# An antibody Fv against a DUF6922 domain

The surface this binder covers is a stretch of helix and neighbouring loops, mixing charged, polar and nonpolar side chains with exposed backbone. It belongs to a DUF6922 domain-containing protein from Bacteroidota, of which the sequence below may be a single domain. Every structure and binding effect described here is computed, and none has been measured.

Target: MEKNKIWFIHRILEYGLLRDWVFILKKYGIDEIAQIAINLKDLDKKTISLISVLSGVPKENFLCYNTEASNQKHWNLKKVNE

Starting binder: VH: QVQLQQSGPELVRPGASVKMSCKASGYTFKYSLMHWVKQRPGQALEWIGMIFPKSGSATLNQKFRGKATLNVDKSSNTAYMQLSSLTSEDSAVYYCARQFRGKTYWGQGTTLTVSS VL: DIQMTQSPASLSASVGETVTITCRASENINDFLTWYQQKQGKSPQLLVYNANDLAEGVPSRFSGSGSGTQFSLKINSLQPEDFGGYFCQHNFSDPYTFGGGTKLEVK

The two are predicted to dock like this:
């Protein structure tokens, strides 16, 4: 159940529409979403910024907040950013 | 400089409870996950659980449900772990560890001895 | 739960040798793997995080590699201070389990 919740929230944060975001915010609250999101490895920069604003958690606390890493996992990101 | 200062050694009898502490400094306590880890002598580390100090929400390894309770006091930048119904199997060194962006920062450990 | 199988459990080597320690995850954990060094009587010390990122102050003779289910820690040109315990841990999903450890001893 905990793994399913983390997976579900991650999918909504990556691919969800506004109504999906409203749903998880109402169901779980911003603090639980932030707790999960700071450990996620595949969030884009806009998603990190939005959660940071809503929760008050600084962007620097997010695992994938090196902007290059947050944009690409399976790509040669370092080469692109040189 | 990140530092985690853990409470001193404990010697307790079976059936008792113990509460140990982990005082944090050098970072903003409420925004980093705090983990707790058990290591029995000569054995591998076991993950007990973690707590997010901002919310006070804890996640426990199922093995430690009913055994361990995690709490924080944000005003003193201190995490706490209580172990209940102690047995000799609970004799171990217990560590707290801060997680920040994949990195971990460890306390010095608290030695618990459960002896008849 | 995701099981971490670490090998070898013990390893004897001489100063100047190159050694490799491996961890296998029972499920795909992407690159969510951490390596620690632990000297007898001391707390774990971070060596590598995210499978291949070297922690601050860790000598470049240490390197981590792998992804998915197979991971390695390589120590080039062993120094006297490198003998001790080594553990892997995943941080992919709770519980965040550890490998069984490797004791690296001087030959």
């Amino acid at each position: 159940m905990e793994k399913n919740k983390i997976w579900f929230i991650h999918r909504i944060l990556e691919y969800g529409l506004l109504r999906d975001w409203v749903f998880i915010l109402k169901k779980y609250g911003i603090d639980e979403i932030a707790q999960i999101a700071i450990n996620l490895k595949d969030l884009d920069k806009k998603t990190i910024s939005l959660i940071s604003v809503l929760s008050g958690v600084p962007k620097e606390n997010f695992l994938c907040y090196n902007t290059e890493a947050s944009n690409q996992k399976h790509w040669n990101l370092k080469k692109v950013n040189e | 400089q990140v530092q985690l200062q853990q409470s001193g050694p404990e010697l307790v009898r079976p059936g008792a409870s113990v509460k140990m502490s982990c005082k944090a400094s050098g970072y903003t306590f409420k925004y980093s996950l705090m983990h707790w880890v058990k290591q029995r002598p000569g054995q591998a580390l076991e993950w007990i659980g973690m707590i997010f100090p901002k919310s006070g929400s804890a996640t426990l390894n199922q093995k430690f449900r009913g055994k361990a309770t995690l709490n924080v006091d944000k005003s003193s930048n201190t995490a706490y772990m209580q172990l209940s119904s102690l047995t000799s199997e609970d004799s171990a060194v217990y560590y707290c560890a801060r997680q920040f962006r994949g990195k971990t920062y460890w306390g010095q450990g608290t030695t618990l001895t459960v002896s008849s | 739960d995701i099981q971490m199988t670490q090998s070898p459990a013990s390893l004897s080597a001489s100063v100047g040798e190159t050694v490799t320690i491996t961890c296998r995850a029972s499920e795909n954990i992407n690159d969510f793997l951490t390596w620690y060094q632990q000297k007898q009587g001391k707390s774990p010390q971070l060596l590598v995080y995210n499978a291949n990122d070297l922690a601050e102050g860790v000598p470049s003779r240490f390197s981590g590699s792998g992804s998915g289910t197979q991971f390695s820690l390589k120590i080039n040109s062993l120094q006297p201070e490198d003998f001790g315990g080594y553990f892997c841990q995943h941080n992919f999903s709770d519980p965040y389990t550890f490998g069984g450890g490797t004791k690296l001893e001087v030959k």

Numbering runs sequentially along each chain, without an antibody numbering scheme. Binder residues are called heavy-chain or light-chain. Each trial is compared with the baseline, the best design up to that point.

## CDR-H3 and target N39

Q: Heavy-chain Q99 hydrogen-bonds to target N39. Does Q99E do anything to predicted binding?

A: Yes, it weakens it, and the starting design remains the baseline. The variant has no reliable modelled placement. Glutamate keeps glutamine's shape but adds a charge and cannot ordinarily donate a hydrogen bond, and either could be the trouble.

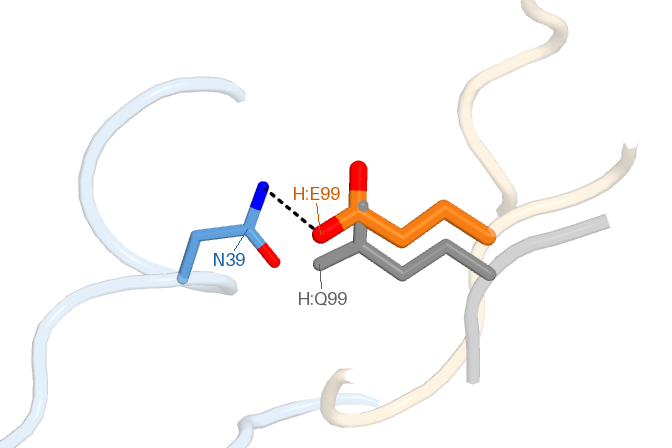
Heavy-chain Q99E beside target N39, with the old side chain in gray, the new one in orange and target residues in blue. In every panel, a dashed line is a polar contact in that particular model; a bond that most other predictions lack is treated as absent in the text.

## The light chain and the target's N-terminus

Q: Light-chain D94, in CDR-L3, sits near the like charge of target E2. Will D94R let the binder engage more strongly?

A: No, it is predicted to engage about as strongly, so D94 stays. The arginine rests against E2 and forms a salt bridge with it, while heavy-chain R101 gains contact with target N61. A charge pair at a chain end, probably mobile and exposed to water, may be worth little.

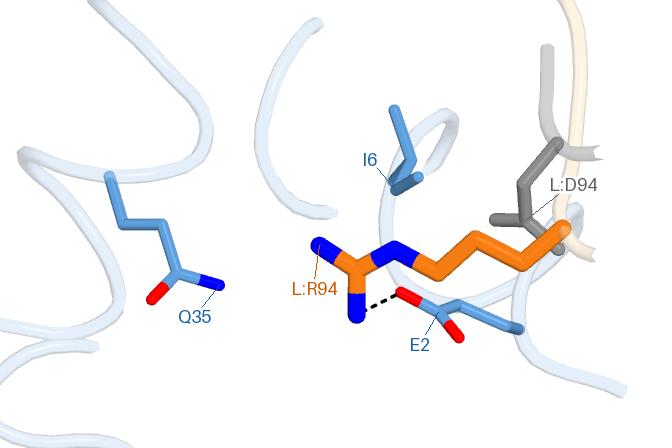
Light-chain D94R with target E2, I6 and Q35.

Q: Light-chain E27, in CDR-L1, only grazes target K3. Should we consider E27M a downgrade?

A: No, the prediction is essentially a lateral move, and it is not kept. Methionine finds no lasting partner, and light-chain S93 loses its contact with K3, apparently at little cost.

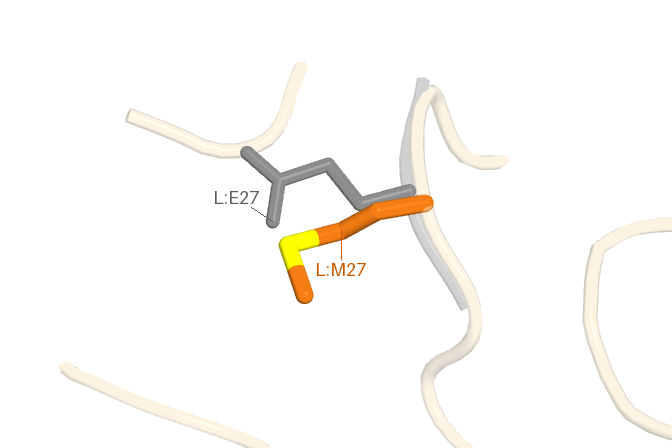
Light-chain E27M, with the old binder laid onto the new pose and no target residue near enough to draw.

Q: Light-chain S93, in CDR-L3, lies against target K3. Does the binder bind better with S93T?

A: No, modelled binding is about the same, and serine stays. Threonine makes no persistent contact with the target, which again suggests that touching K3 contributes little.

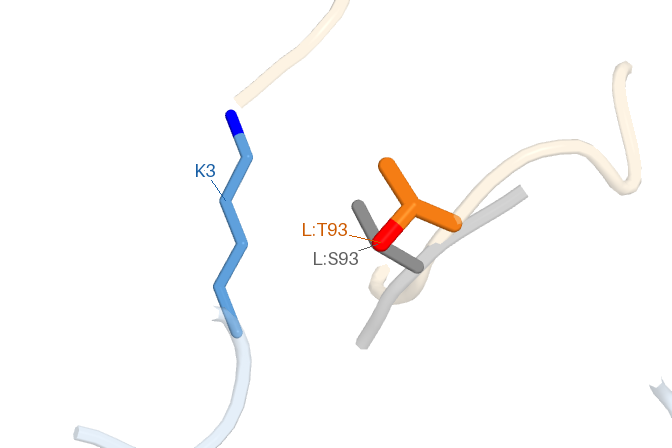
Light-chain S93T beside target K3.

## Around target K41 and N39

Q: The ring of light-chain F32, in CDR-L1, rests on target K41. Does F32Y help or hurt?

A: It is predicted to help a great deal, and Y32 enters the baseline. Tyrosine keeps the contact and adds a hydrogen bond to the K41 backbone. Elsewhere, heavy-chain R101 gains a hydrogen bond to the backbone of target L63, and light-chain D94 comes against target E2. The likely advantage is a polar tip added to a ring that already fits.

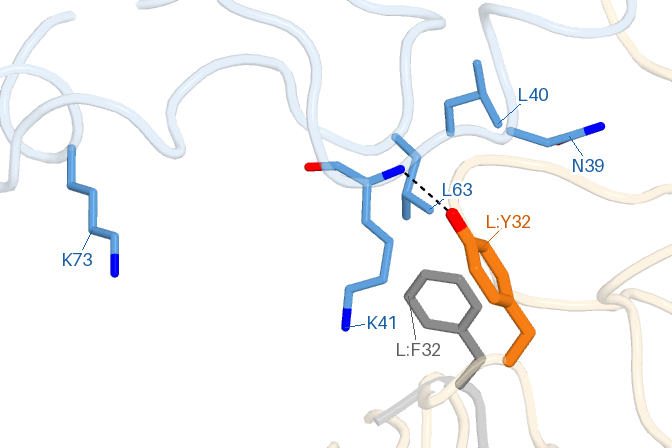
Light-chain F32Y with target N39, L40, K41, L63 and K73.

Q: Back at heavy-chain Q99 and its hydrogen bond to target N39, what would you predict for engagement with Q99I?

A: Probably much weaker engagement, so glutamine stays. No dependable bound arrangement emerges. Isoleucine is branched and its side chain cannot hydrogen-bond. Taken with Q99E, this suggests the site wants a group that is polar but neutral.

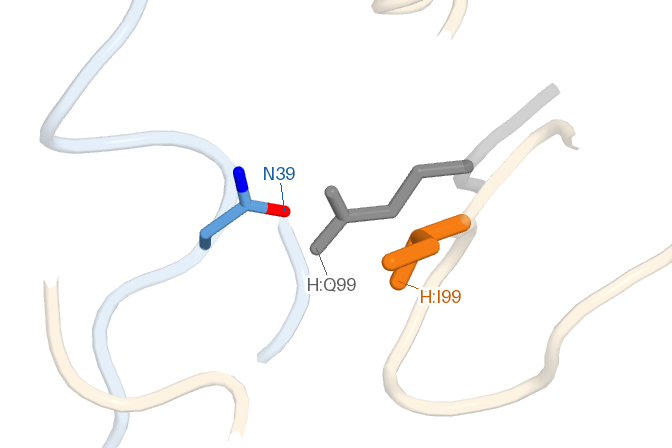
Heavy-chain Q99I beside target N39.

## CDR-H1 and the target loop at G56

Q: Heavy-chain Y31 covers target G56, V57 and P58 and hydrogen-bonds to the G56 backbone. Does Y31Q do anything to binding?

A: Yes, it weakens predicted binding sharply and is dropped. The variant cannot be placed with confidence. Glutamine can still hydrogen-bond, but it lacks the broad, flat face that probably suits this nonpolar stretch.

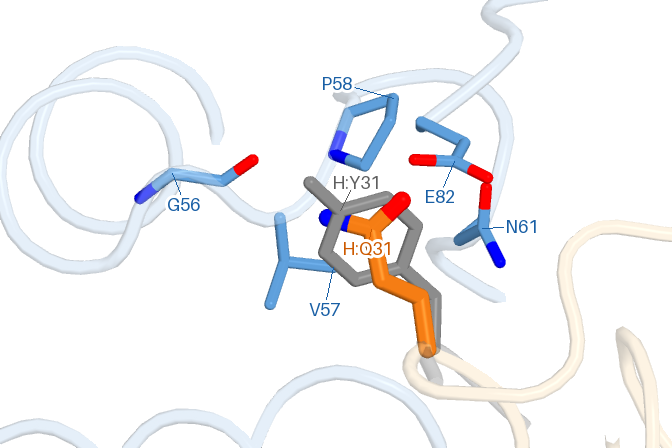
Heavy-chain Y31Q, laid onto the earlier design's pose, with target G56, V57, P58 and N61.

Q: Will Y31F, at that same heavy-chain position over target G56, V57 and P58, let the binder engage more strongly?

A: No, about as strongly in the model, and tyrosine stays. Phenylalanine covers the same residues without the bond to G56, and its backbone hydrogen-bonds to target N61. The ring seems to matter here and the hydroxyl seems dispensable, in contrast to light-chain position 32.

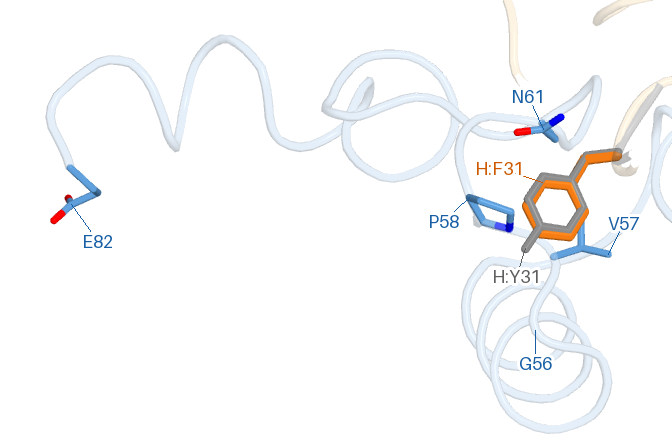
Heavy-chain Y31F with target G56, V57, P58 and N61.

## Positions across both chains

Q: Heavy-chain S32, in CDR-H1, just brushes target N61, and light-chain F92, in CDR-L3, is as lightly in touch with target I6. Is heavy-chain S32R with light-chain F92N a downgrade?

A: Yes, a large predicted downgrade, and neither is kept. The model offers no trustworthy complex. Arginine might crowd its site, or the lost ring might have supported its loop, but the slight original contacts do not explain the loss and we cannot separate the substitutions.

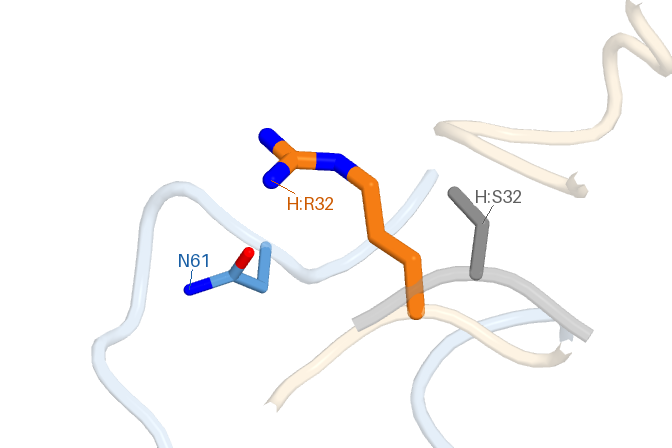
Heavy-chain S32R beside target N61.

Q: Heavy-chain T28, in CDR-H1, has no regular target partner, while heavy-chain F52, in CDR-H2, leans on target Q35. Does the binder bind better with T28K and F52L together?

A: No, it is predicted to bind far worse, and both are discarded. Its position on the target becomes uncertain. Losing a flat ring against the helix is a plausible cause, though the added lysine could also be responsible.

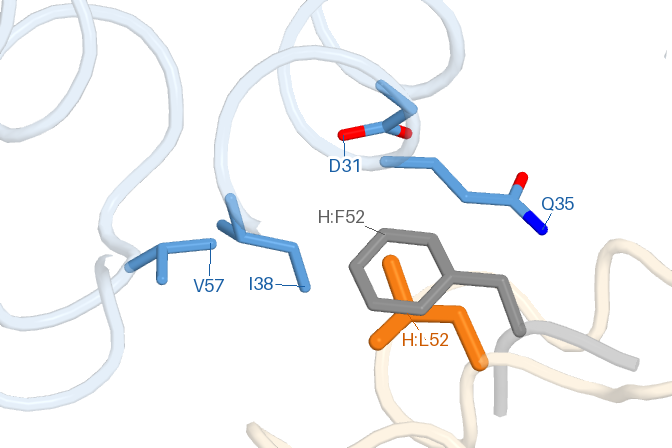
Heavy-chain F52L with target D31, Q35, I38 and V57.

Q: Light-chain Y32 rests on target K41 and hydrogen-bonds to its backbone. Does Y32W help or hurt?

A: It hurts badly in the prediction, so tyrosine stays. Tryptophan still touches K41, but the hydrogen bond is gone. Of the three aromatics tried here tyrosine fares best, perhaps because phenylalanine has no donor and tryptophan carries its donor elsewhere on a bulkier ring.

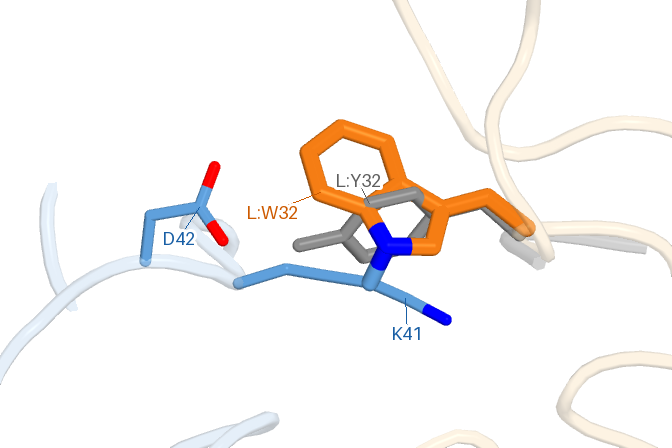
Light-chain Y32W, with the old binder laid onto the new pose, beside target K41 and D42.

Q: In the current baseline, light-chain E27 forms a salt bridge with target K3. What should E27D do to engagement?

A: Probably nothing, and glutamate stays. The shorter aspartate keeps the salt bridge. Methionine was also neutral here earlier, so the position appears tolerant.

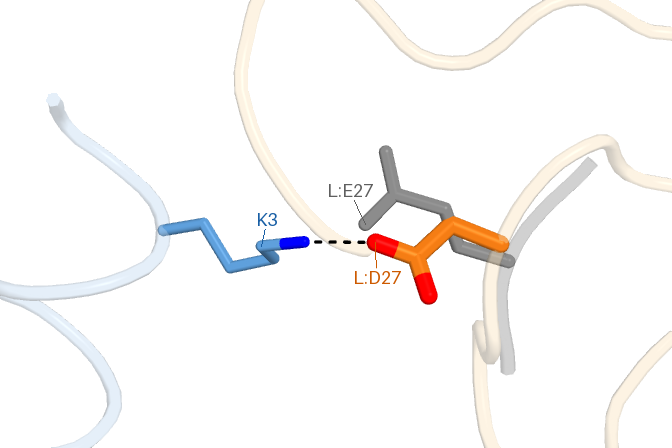
Light-chain E27D beside target K3.

## The heavy-chain loops

Q: Heavy-chain F52 contacts target Q35, and heavy-chain Q99 hydrogen-bonds to target N39. Does combining F52S and Q99N do anything to binding?

A: Yes, predicted binding falls steeply, and the baseline stands. No convincing complex is found. Serine gives up the ring, and asparagine keeps the amide but shortens its reach. Either could loosen the hold on the helix, and this trial cannot say which.

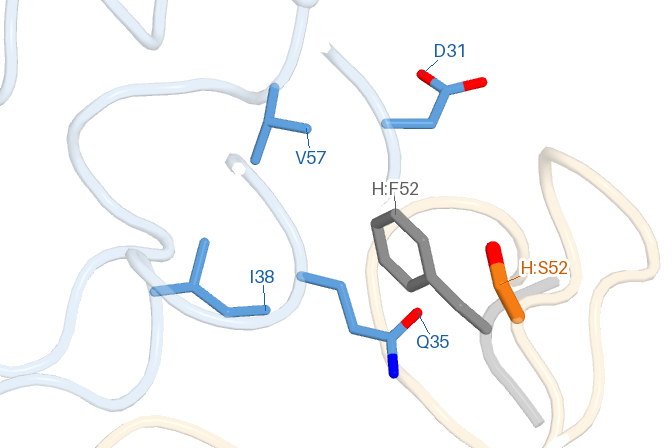
Heavy-chain F52S, laid onto the earlier design's pose, with target D31, Q35, I38 and V57.

Q: Heavy-chain Y31 still spans target G56, V57 and P58, with its hydrogen bond to G56. Will Y31H let the binder engage more strongly?

A: No, far less strongly by the prediction, and it is set aside. The binder has no well-defined placement. Histidine is aromatic but smaller and more polar, so the results with glutamine, phenylalanine and histidine together point to a need for a largely nonpolar ring.

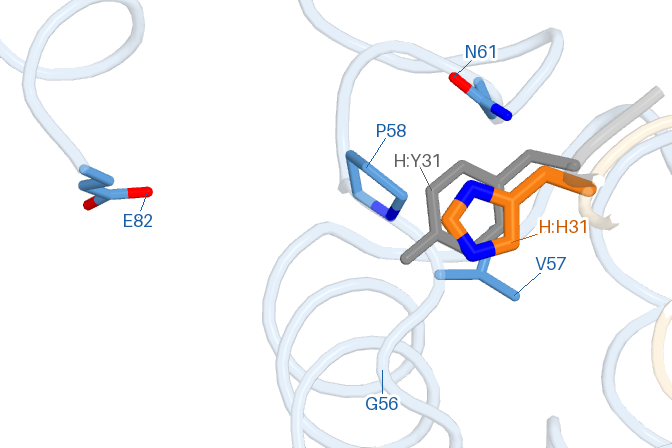
Heavy-chain Y31H with target G56, V57, P58 and N61.

Q: Heavy-chain F52 sits on target Q35. Heavy-chain R101, in CDR-H3, now lies along target N61, F62 and L63 and hydrogen-bonds to the backbones of F62, L63 and Y65. Is F52Y with R101N a downgrade?

A: No, it is a predicted upgrade, and both substitutions join the baseline. The binder shifts on the target. Y52 touches target D31, Q35 and V57. N101 hydrogen-bonds to the backbones of target E60 and F62, pairs backbone to backbone with N61, and keeps contact with L63.

Around them, heavy-chain L33 moves from target Q35 to I38, and light-chain Y32 reaches target L63. Heavy-chain Y31 trades its bond to target G56 for one from its own backbone to N61, and heavy-chain K54 loses its bond to the backbone of target S55. A broader ring contact and a compact amide nestled against backbone could both help, but neither is tested alone.

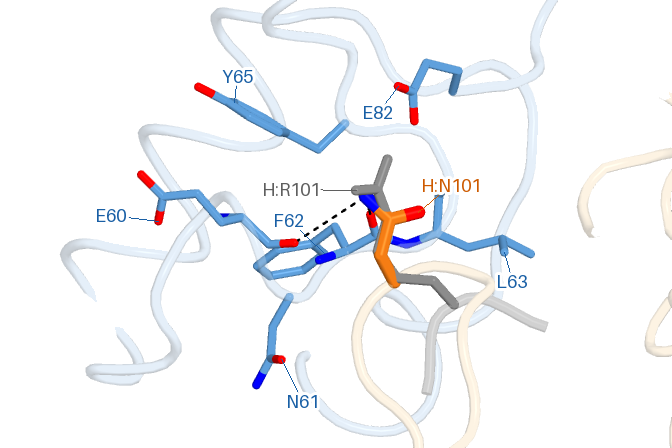
Heavy-chain R101N with target E60, N61, F62, L63 and Y65.

Q: Heavy-chain G102, in CDR-H3, makes only glancing contact with target L63. Does the binder bind better with G102S?

A: Yes, modelled binding is better, and S102 is carried forward. Serine touches L63 just as faintly, so the contacts do not explain the gain. Replacing a flexible glycine may steady the loop.

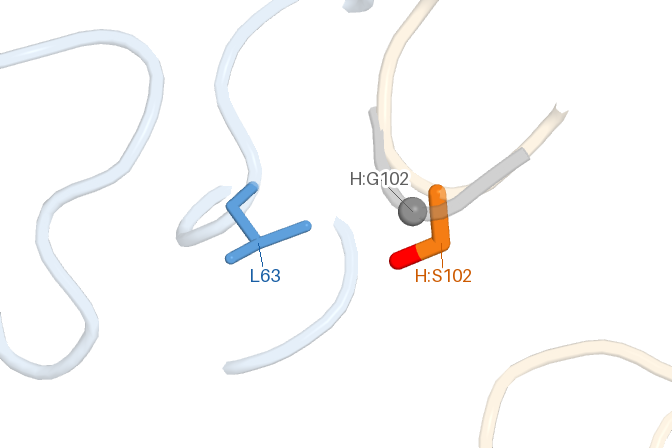
Heavy-chain G102S beside target L63.

Q: Heavy-chain S55, in CDR-H2, rests against target D31. Does S55N help or hurt?

A: Neither, according to the prediction, and serine stays. Asparagine keeps the D31 contact, while heavy-chain Y52 loses touch with target V57. Either small polar side chain seems to serve.

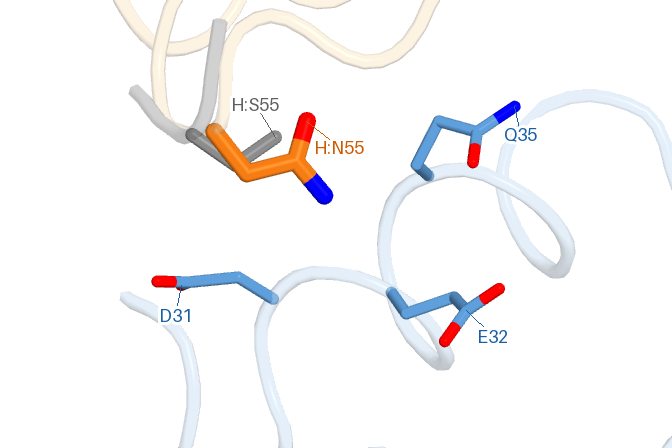
Heavy-chain S55N with target D31, E32 and Q35.

## The whole interface

The best design carries light-chain F32Y and heavy-chain F52Y, R101N and G102S. It is predicted to bind far better than the start, and its interface is modelled with confidence.

Final binder: VH: QVQLQQSGPELVRPGASVKMSCKASGYTFKYSLMHWVKQRPGQALEWIGMIYPKSGSATLNQKFRGKATLNVDKSSNTAYMQLSSLTSEDSAVYYCARQFNSKTYWGQGTTLTVSS VL: DIQMTQSPASLSASVGETVTITCRASENINDYLTWYQQKQGKSPQLLVYNANDLAEGVPSRFSGSGSGTQFSLKINSLQPEDFGGYFCQHNFSDPYTFGGGTKLEVK

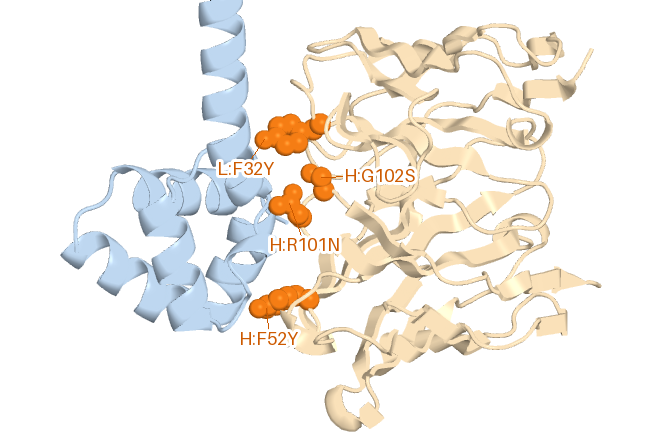
The final complex, with the target pale blue, the binder pale orange and side chains that differ from the start as orange spheres.

Q: What does this target want from a binder?

A: The predictions favor aromatic rings at three sites. Heavy-chain position 31 takes tyrosine or phenylalanine over target G56, V57 and P58. Heavy-chain Y52 covers target D31, Q35, I38 and V57, though that position is only ever changed alongside another. Light-chain position 32 prefers tyrosine, against target K41 and L63. Its hydrogen bond to K41 is not seen in the final model, so that bond may not be the whole reason.

In CDR-H3, the predictions favor neutral polar side chains: heavy-chain Q99 for target N39, N101 for target E60 through F62 and N66, and serine over glycine at 102. Heavy-chain F100 against target E60 and N61, L33 against I38, and K54 paired with D31 also line the interface but are untested. On the light-chain side, F92 now contacts target K41 and Y96 hydrogen-bonds to target N39.

The substitutions near target E2 and K3 bring no predicted gain. The predictions argue against glutamate or isoleucine at heavy-chain 99, glutamine or histidine at heavy-chain 31, and tryptophan at light-chain 32. Less certainly, since the evidence comes from paired substitutions, they also argue against giving up the ring at heavy-chain 52.